The target was a bacterial SinR family protein with the sequence: MNTFLISYDLSNPGQRYGDLSKKIKSYTKWAKLMESCWCICTDDSAKVVRDNLESVIDANDSIFVGKLSGEAAWYGITKNVTDWLHKNL

The starting design was a 94-residue minibinder with the sequence: SIIDFIRRDLSWAAEELARLARVRENIPMSRAENAEFDALRAEHARLSARFEALVRRGASRAELQALEDQVNTFARRLLRFFFKYEQDFNLSRQ

The site had two parts. Binder helices 1 and 3 met the target between Ser11 and Tyr17, with helix 3 also covering target Lys32 to Glu35. The binder's C-terminal loop ran along the target strand containing Trp30 and Lys32 and reached target Thr78, Asn80 and Trp84.

All structures and changes in binding were computed predictions, not measurements. Each round introduced mutations into the incumbent, the best binder up to that point.

## Round 1: p.Arg76Phe and p.Ser92Met

Binder Arg76, in helix 3, hydrogen-bonded to the target's Ser11 backbone and lay against its Pro13. Ser92, in the binder loop, contacted target Lys29 and hydrogen-bonded to the Trp30 backbone. The variant ranked far lower and was discarded. It could not be placed reliably on the target, but the loss of side-chain hydrogen bonding at both positions was a plausible cause.

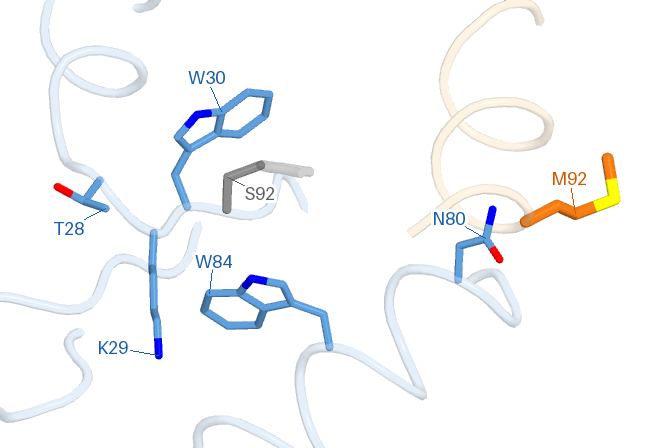
The p.Ser92Met mutation is overlaid on the earlier pose near target Lys29, Trp30 and Trp84, with the old side chain gray, the new one orange and target residues blue. Throughout, dashed lines are the polar contacts of just the one model drawn; only those that persist from model to model count as bonds in the text.

## Round 2: p.Arg76Tyr and p.Asn90Tyr

Binder Arg76 engaged target Ser11 and Pro13, while loop residue Asn90 paired backbone to backbone with target Lys32. The two tyrosines were predicted to destabilize the complex severely and were dropped. No dependable binding geometry emerged. A rigid ring may have lacked arginine's reach or crowded the strand pairing.

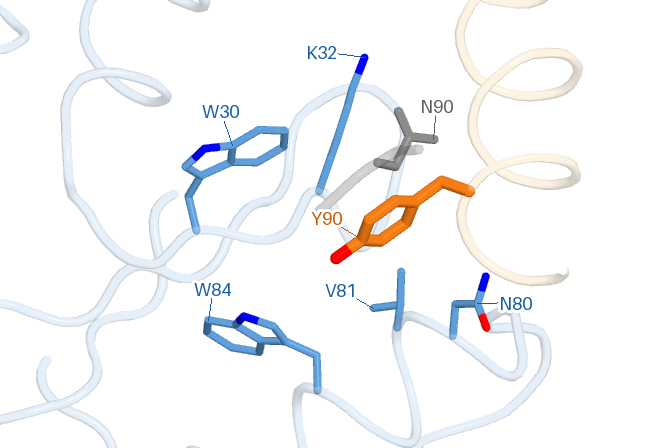
The p.Asn90Tyr mutation is overlaid on the earlier pose near target Trp30 and Lys32.

## Round 3: p.Phe83Val and p.Phe89Val

Phe83, in binder helix 3, covered target Lys32, Leu33, Met34 and Glu35, whereas loop residue Phe89 only grazed target Trp30. The pair was expected to reduce affinity, and the incumbent stood. The new contacts were uncertain, although valine was probably too small to span the surface beneath Phe83.

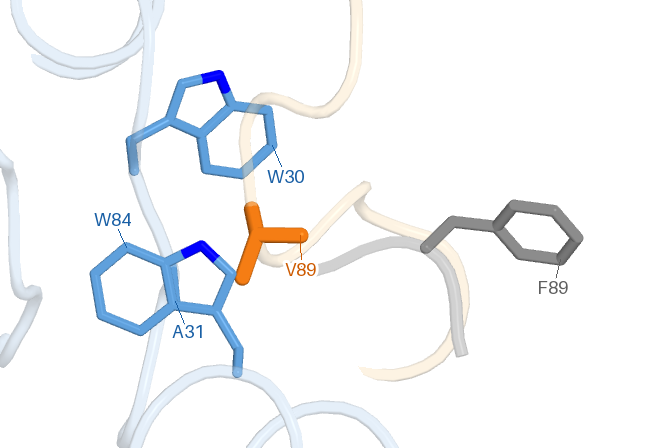
The p.Phe89Val mutation is overlaid on the earlier pose near target Trp30, Ala31 and Trp84.

## Round 4: p.Leu79Tyr and p.Leu91Glu

Binder Leu79, in helix 3, rested on target Tyr17, and loop residue Leu91 sat among target Ala31, Asn80 and Trp84. The modelled interface deteriorated sharply, and neither mutation was kept. The binder's position became unclear. A charge in the largely nonpolar site of Leu91, or extra bulk at position 79, could have been responsible.

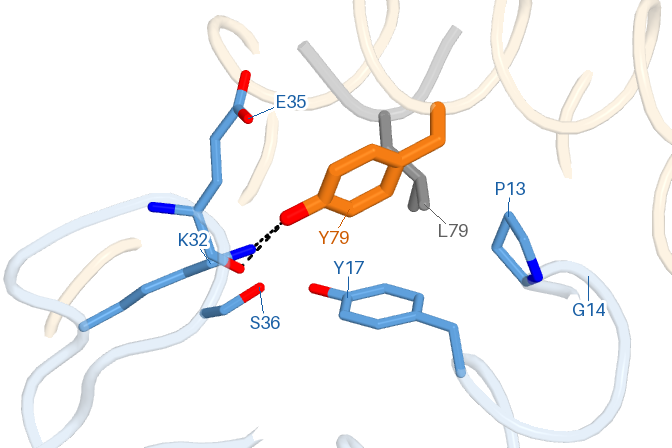
The p.Leu79Tyr mutation is shown with target Pro13, Tyr17 and Glu35.

## Round 5: p.Trp12Tyr and p.Ser92Val

Trp12, in binder helix 1, lay across target Gly14 and Gln15, and binder Ser92 bonded to the target's Trp30 backbone. This variant ranked far below the incumbent and was set aside. It gave no trustworthy contacts, but the smaller ring may have covered less surface, and valine had no hydroxyl to offer the strand.

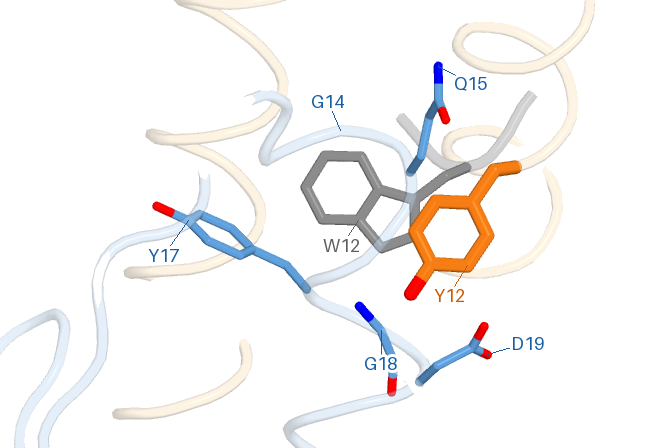
The p.Trp12Tyr mutation is shown with target Gly14, Gln15 and Tyr17.

## Round 6: p.Phe5Arg and p.Glu68Asp

Binder Phe5, in helix 1, had no consistent target contact, and Glu68, in helix 3, only brushed target Asn12. The mutations were expected to enhance affinity greatly, and the variant became the incumbent. Arg5 now lay against target Asn12, Asp68 remained marginal, and the unchanged binder Asn72 gained a hydrogen bond to the same asparagine. More polar surroundings probably suited its amide, although the contributions of the two mutations were not separated.

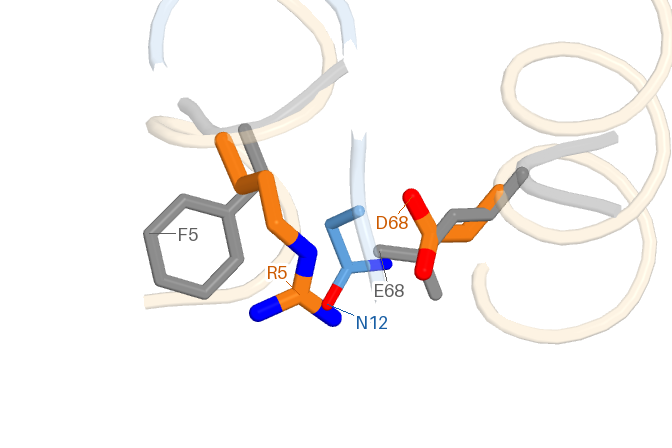
The p.Phe5Arg and p.Glu68Asp mutations are shown with target Asn12.

## Round 7: p.Asp9Tyr and p.Gln87Tyr

Asp9, in binder helix 1, hydrogen-bonded to the target's Gln15 backbone, and loop residue Gln87 touched target Thr78. The pair was predicted to destabilize the complex strongly, so the round 6 design was retained. No reliable arrangement was found. Tyrosine was probably too long to reproduce aspartate's close bond to the backbone.

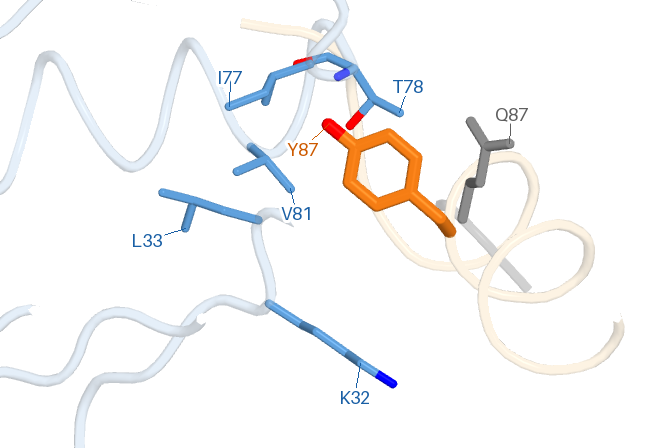
The p.Gln87Tyr mutation is overlaid on the earlier pose near target Leu33, Thr78 and Val81.

## Round 8: p.Leu79Phe and p.Phe83Leu

On adjacent turns of binder helix 3, Leu79 met target Tyr17 and Phe83 covered target Lys32 to Glu35. The swap ranked far lower and was rejected. Its binding mode was unresolved. Because composition was unchanged, the result suggested that side-chain shape at each position mattered beyond overall hydrophobicity.

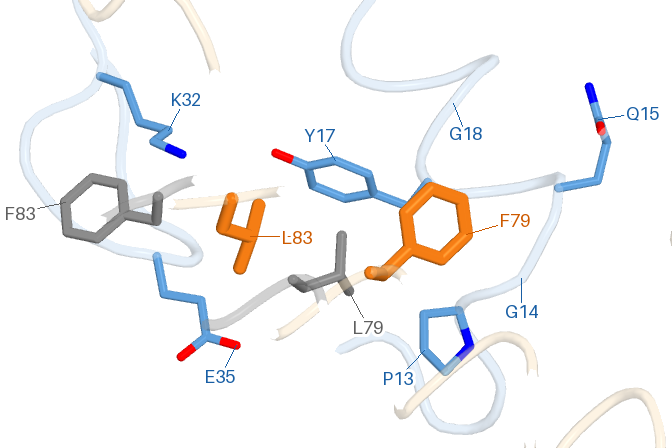
The p.Leu79Phe and p.Phe83Leu mutations are shown with target Pro13, Tyr17, Lys32 and Glu35.

## Round 9: p.Leu79Ile and p.Ser92Glu

Binder Leu79 contacted target Tyr17, and Ser92 lay along target Lys29 and Trp30. The modelled interface deteriorated greatly, leaving the incumbent in place. Ile79 still met target Tyr17, but Glu92 had no stable partner and the binder shifted. Binder Glu86 gained a hydrogen bond to target Tyr17 and salt bridges to target Lys25 and Lys32. Meanwhile, binder Asn90 lost its backbone pairing, Phe83 left target Leu33, and Gln87 left target Thr78. The new charge pairs apparently could not compensate for the loosened loop.

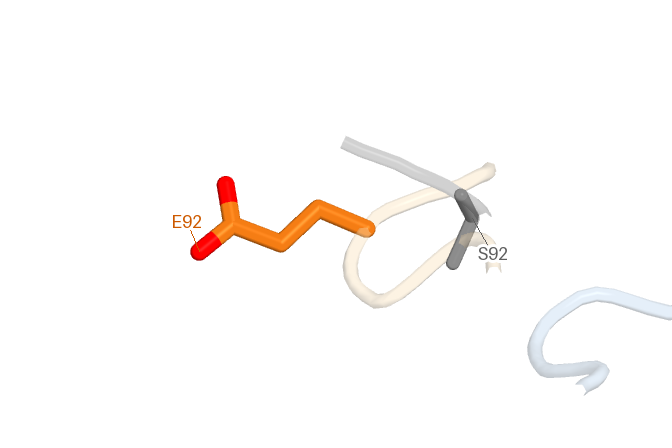
The p.Ser92Glu mutation is shown with the old binder overlaid on the new pose and no target residue near enough to draw.

## Round 10: p.Asp9Ser and p.Ala75Gly

Binder Asp9 bonded to the target's Gln15 backbone, and Ala75, in helix 3, touched target Pro13. Trimming both was expected to reduce affinity substantially, and the variant was dropped. Its placement was uncertain. Serine may have fallen short of the backbone, while glycine removed a packing methyl group and may have weakened the helix.

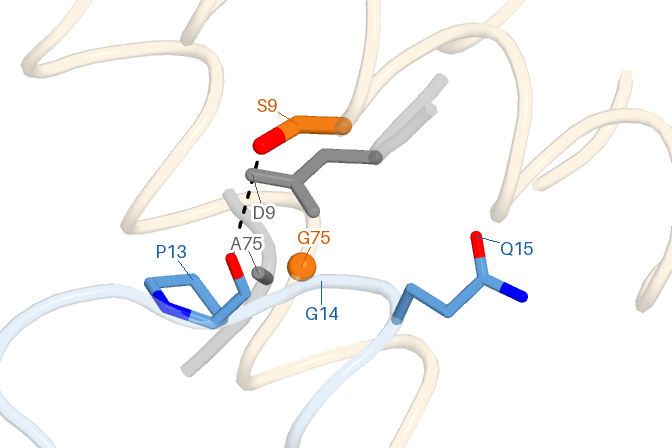
The p.Asp9Ser and p.Ala75Gly mutations are shown with target Pro13, Gly14 and Gln15.

## Round 11: p.Asn72Tyr and p.Phe83Tyr

In binder helix 3, Asn72 hydrogen-bonded to target Asn12, and Phe83 lay over target Lys32 to Glu35. The variant ranked far lower and was not retained. No clear interface could be assigned. Tyrosine may have disrupted the pairing of the two asparagines, or its hydroxyl may have found no room at position 83.

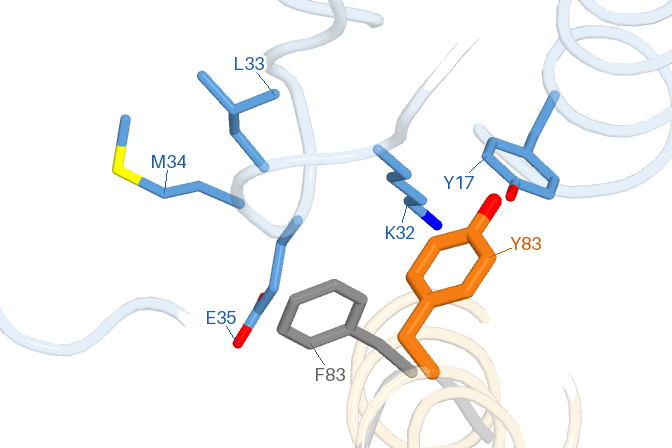
The p.Phe83Tyr mutation is overlaid on the earlier pose near target Lys32, Leu33, Met34 and Glu35.

## Round 12: p.Asn72Trp and p.Phe83Ser

The same binder residues, facing target Asn12 and Lys32 to Glu35, were replaced by a large ring and a small polar group, respectively. These changes were predicted to destabilize the complex greatly and were discarded. Without a dependable structure, crowding at position 72 and lost nonpolar packing at 83 both remained possible explanations.

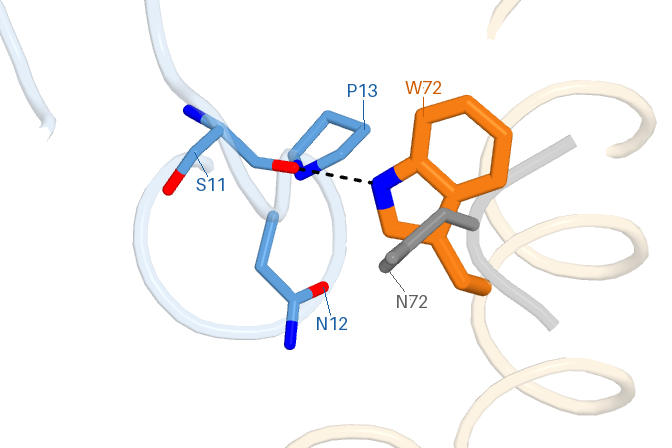
The p.Asn72Trp mutation is shown with target Ser11, Asn12 and Pro13.

## Round 13: p.Ala75Lys and p.Asn90Lys

Binder Ala75 sat against target Pro13, and Asn90 paired with target Lys32. The modelled interface deteriorated severely, and the incumbent was unchanged. The binder had no well-defined position. Lysine may have been too large at 75, and at 90 it may have been repelled by target Lys32.

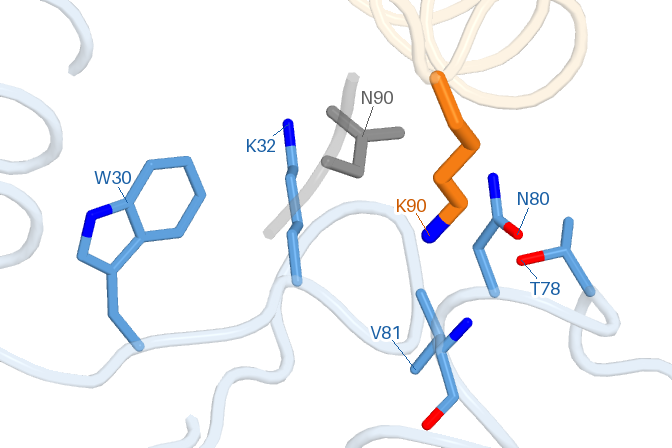
The p.Asn90Lys mutation is overlaid on the earlier pose near target Trp30 and Lys32.

## Round 14: p.Asp69Glu and p.Phe82Glu

In binder helix 3, Asp69 made no persistent target contact, and Phe82 leaned on target Tyr17. The pair was predicted to stabilize the complex and was carried forward. Glu69 remained unengaged, and Glu82 only skimmed target Tyr17. Elsewhere, binder Asp88 gained hydrogen bonds to target Thr78 and the Lys79 backbone, while binder Arg76 lost one to the target's Leu10 backbone. The benefit may have come indirectly from a better-seated loop, since contacts at the mutated positions did not explain it.

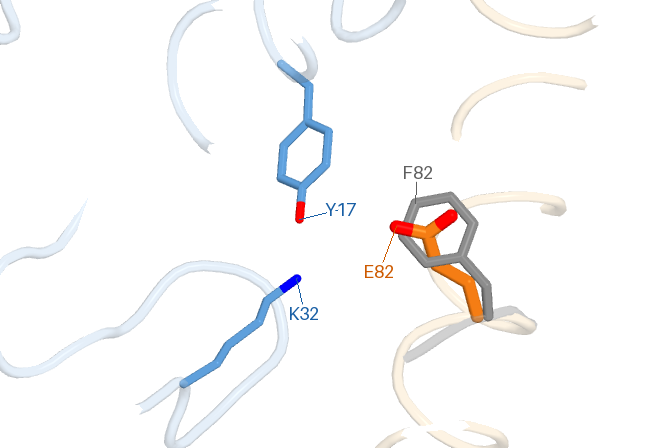
The p.Phe82Glu mutation is shown with target Tyr17 and Lys32.

## Round 15: p.Leu91Val and p.Gln94Trp

Binder Leu91 nestled among target Ala31, Asn80 and Trp84, while the terminal Gln94 had no regular partner. The variant ranked lower, so the round 14 design remained the incumbent. Val91 kept those neighbors and added target Val81, Trp94 grazed target Thr28 and Lys29, and binder Asn72 gained contact with target Pro13. However, binder Asp88 lost its bonds to target Thr78 and Lys79, suggesting that the loop had settled less favorably.

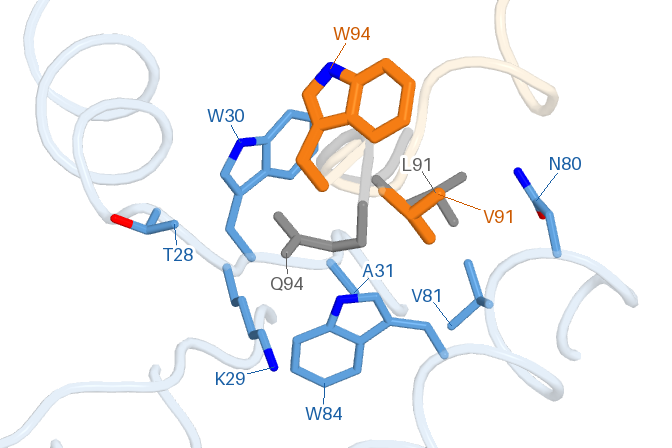
The p.Leu91Val and p.Gln94Trp mutations are shown with target Lys29, Ala31, Val81 and Trp84.

## Round 16: p.Asp9Leu and p.Asp88Arg

Binder Asp9 bonded to the target's Gln15 backbone, and loop residue Asp88 formed a hydrogen-bond network with target Thr78, Lys79 and Asn80. The mutations were expected to reduce affinity sharply and were rejected. The resulting contacts could not be established. Both aspartates had sat near the starts of target helices, where exposed backbone amides favor acceptors, a role that neither new side chain was likely to fill.

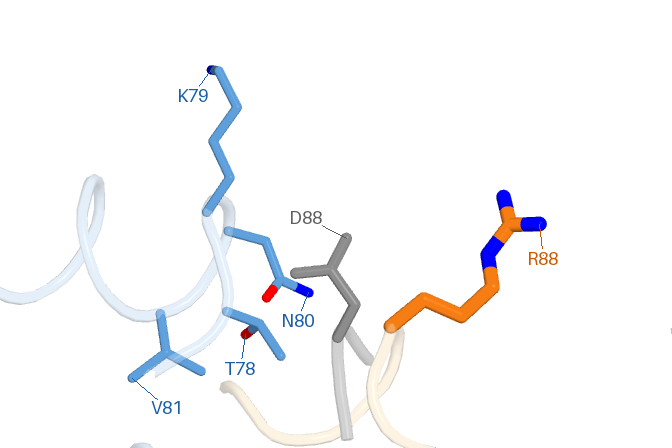
The p.Asp88Arg mutation is shown with target Thr78, Lys79 and Asn80.

## Round 17: p.Asn72Glu and p.Asn90Asp

Binder Asn72 hydrogen-bonded to target Asn12, and Asn90 lay against target Lys32. The acidic variant ranked far lower and was set aside. It adopted no convincing binding mode, despite the prospect of a salt bridge to target Lys32. A neutral amide seemed preferable at one or both positions.

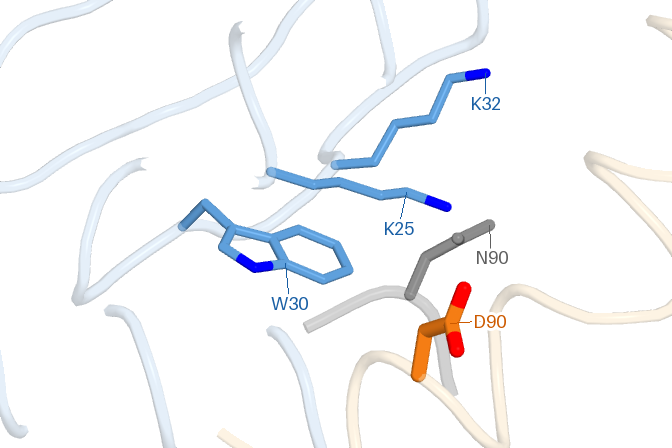
The p.Asn90Asp mutation is overlaid on the earlier pose near target Lys25, Trp30 and Lys32.

## Round 18: p.Arg8Gly and p.Leu79Ile

Arg8, in binder helix 1, rested on target Gln15, and binder Leu79 touched target Tyr17. The modelled interface improved, and both mutations were kept. Gly8 scarcely reached target Gln15, while Ile79 contacted both target Pro13 and Tyr17. That tyrosine also gained packing from binder Trp12 and a hydrogen bond from binder Glu82, and binder Arg76 recovered its bond to the target's Leu10 backbone.

The helices may have seated more closely, perhaps helped by removing a positive charge that lay near target Arg16 in the starting design. Neither mutation was tested alone, but the result suggested that p.Ser92Glu had been the main liability in round 9.

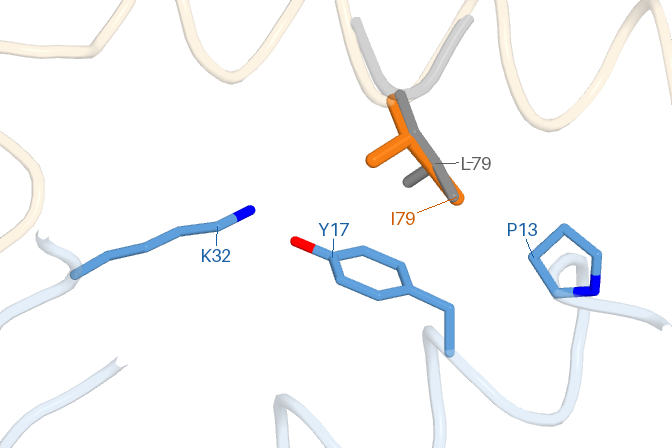
The p.Leu79Ile mutation is shown with target Pro13, Tyr17 and Lys32.

## Final design and target preferences

The round 18 variant was the best overall and ranked far above the start. It carried p.Phe5Arg, p.Arg8Gly, p.Glu68Asp, p.Asp69Glu, p.Leu79Ile and p.Phe82Glu.

Its sequence was: SIIDRIRGDLSWAAEELARLARVRENIPMSRAENAEFDALRAEHARLSARFEALVRRGASRAELQALDEQVNTFARRLIRFEFKYEQDFNLSRQ

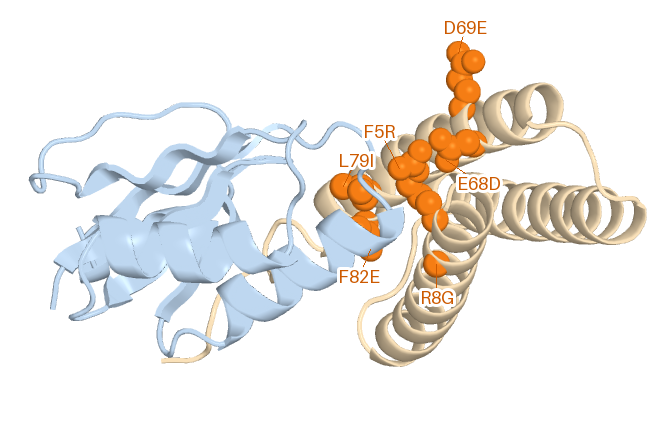
The final complex is shown with the target pale blue, the binder pale orange and side chains differing from the start as orange spheres.

Because mutations came in pairs, preferences at single positions remained inferences. Around target Leu10 to Gly18, the predictions favored polar binder residues: Arg5 and Asn72 beside target Asn12, and Asp9 and Arg76 bonded to exposed target backbone. These bordered closely fitted nonpolar groups, with binder Trp12 over target Gly14 to Gly18, a small Ala75 near target Pro13, and an aliphatic Ile79 against target Pro13 and Tyr17. Binder Glu82 offered that tyrosine a hydrogen bond.

Over target Lys32 to Glu35, the predictions favored phenylalanine at binder position 83, with binder Arg80 forming a salt bridge to target Glu35. In the binder loop, they favored an acceptor, Asp88, at target Thr78 to Asn80, a hydrophobic Leu91 against target Trp84, and small, neutral Asn90 and Ser92 pairing with the target strand.

The changes to avoid, according to the predictions, were replacing Phe83, removing the carboxylate at binder position 9 or 88, introducing aromatic rings at 72, 76 or 79, and adding bulk or charge to the loop at 90 to 92.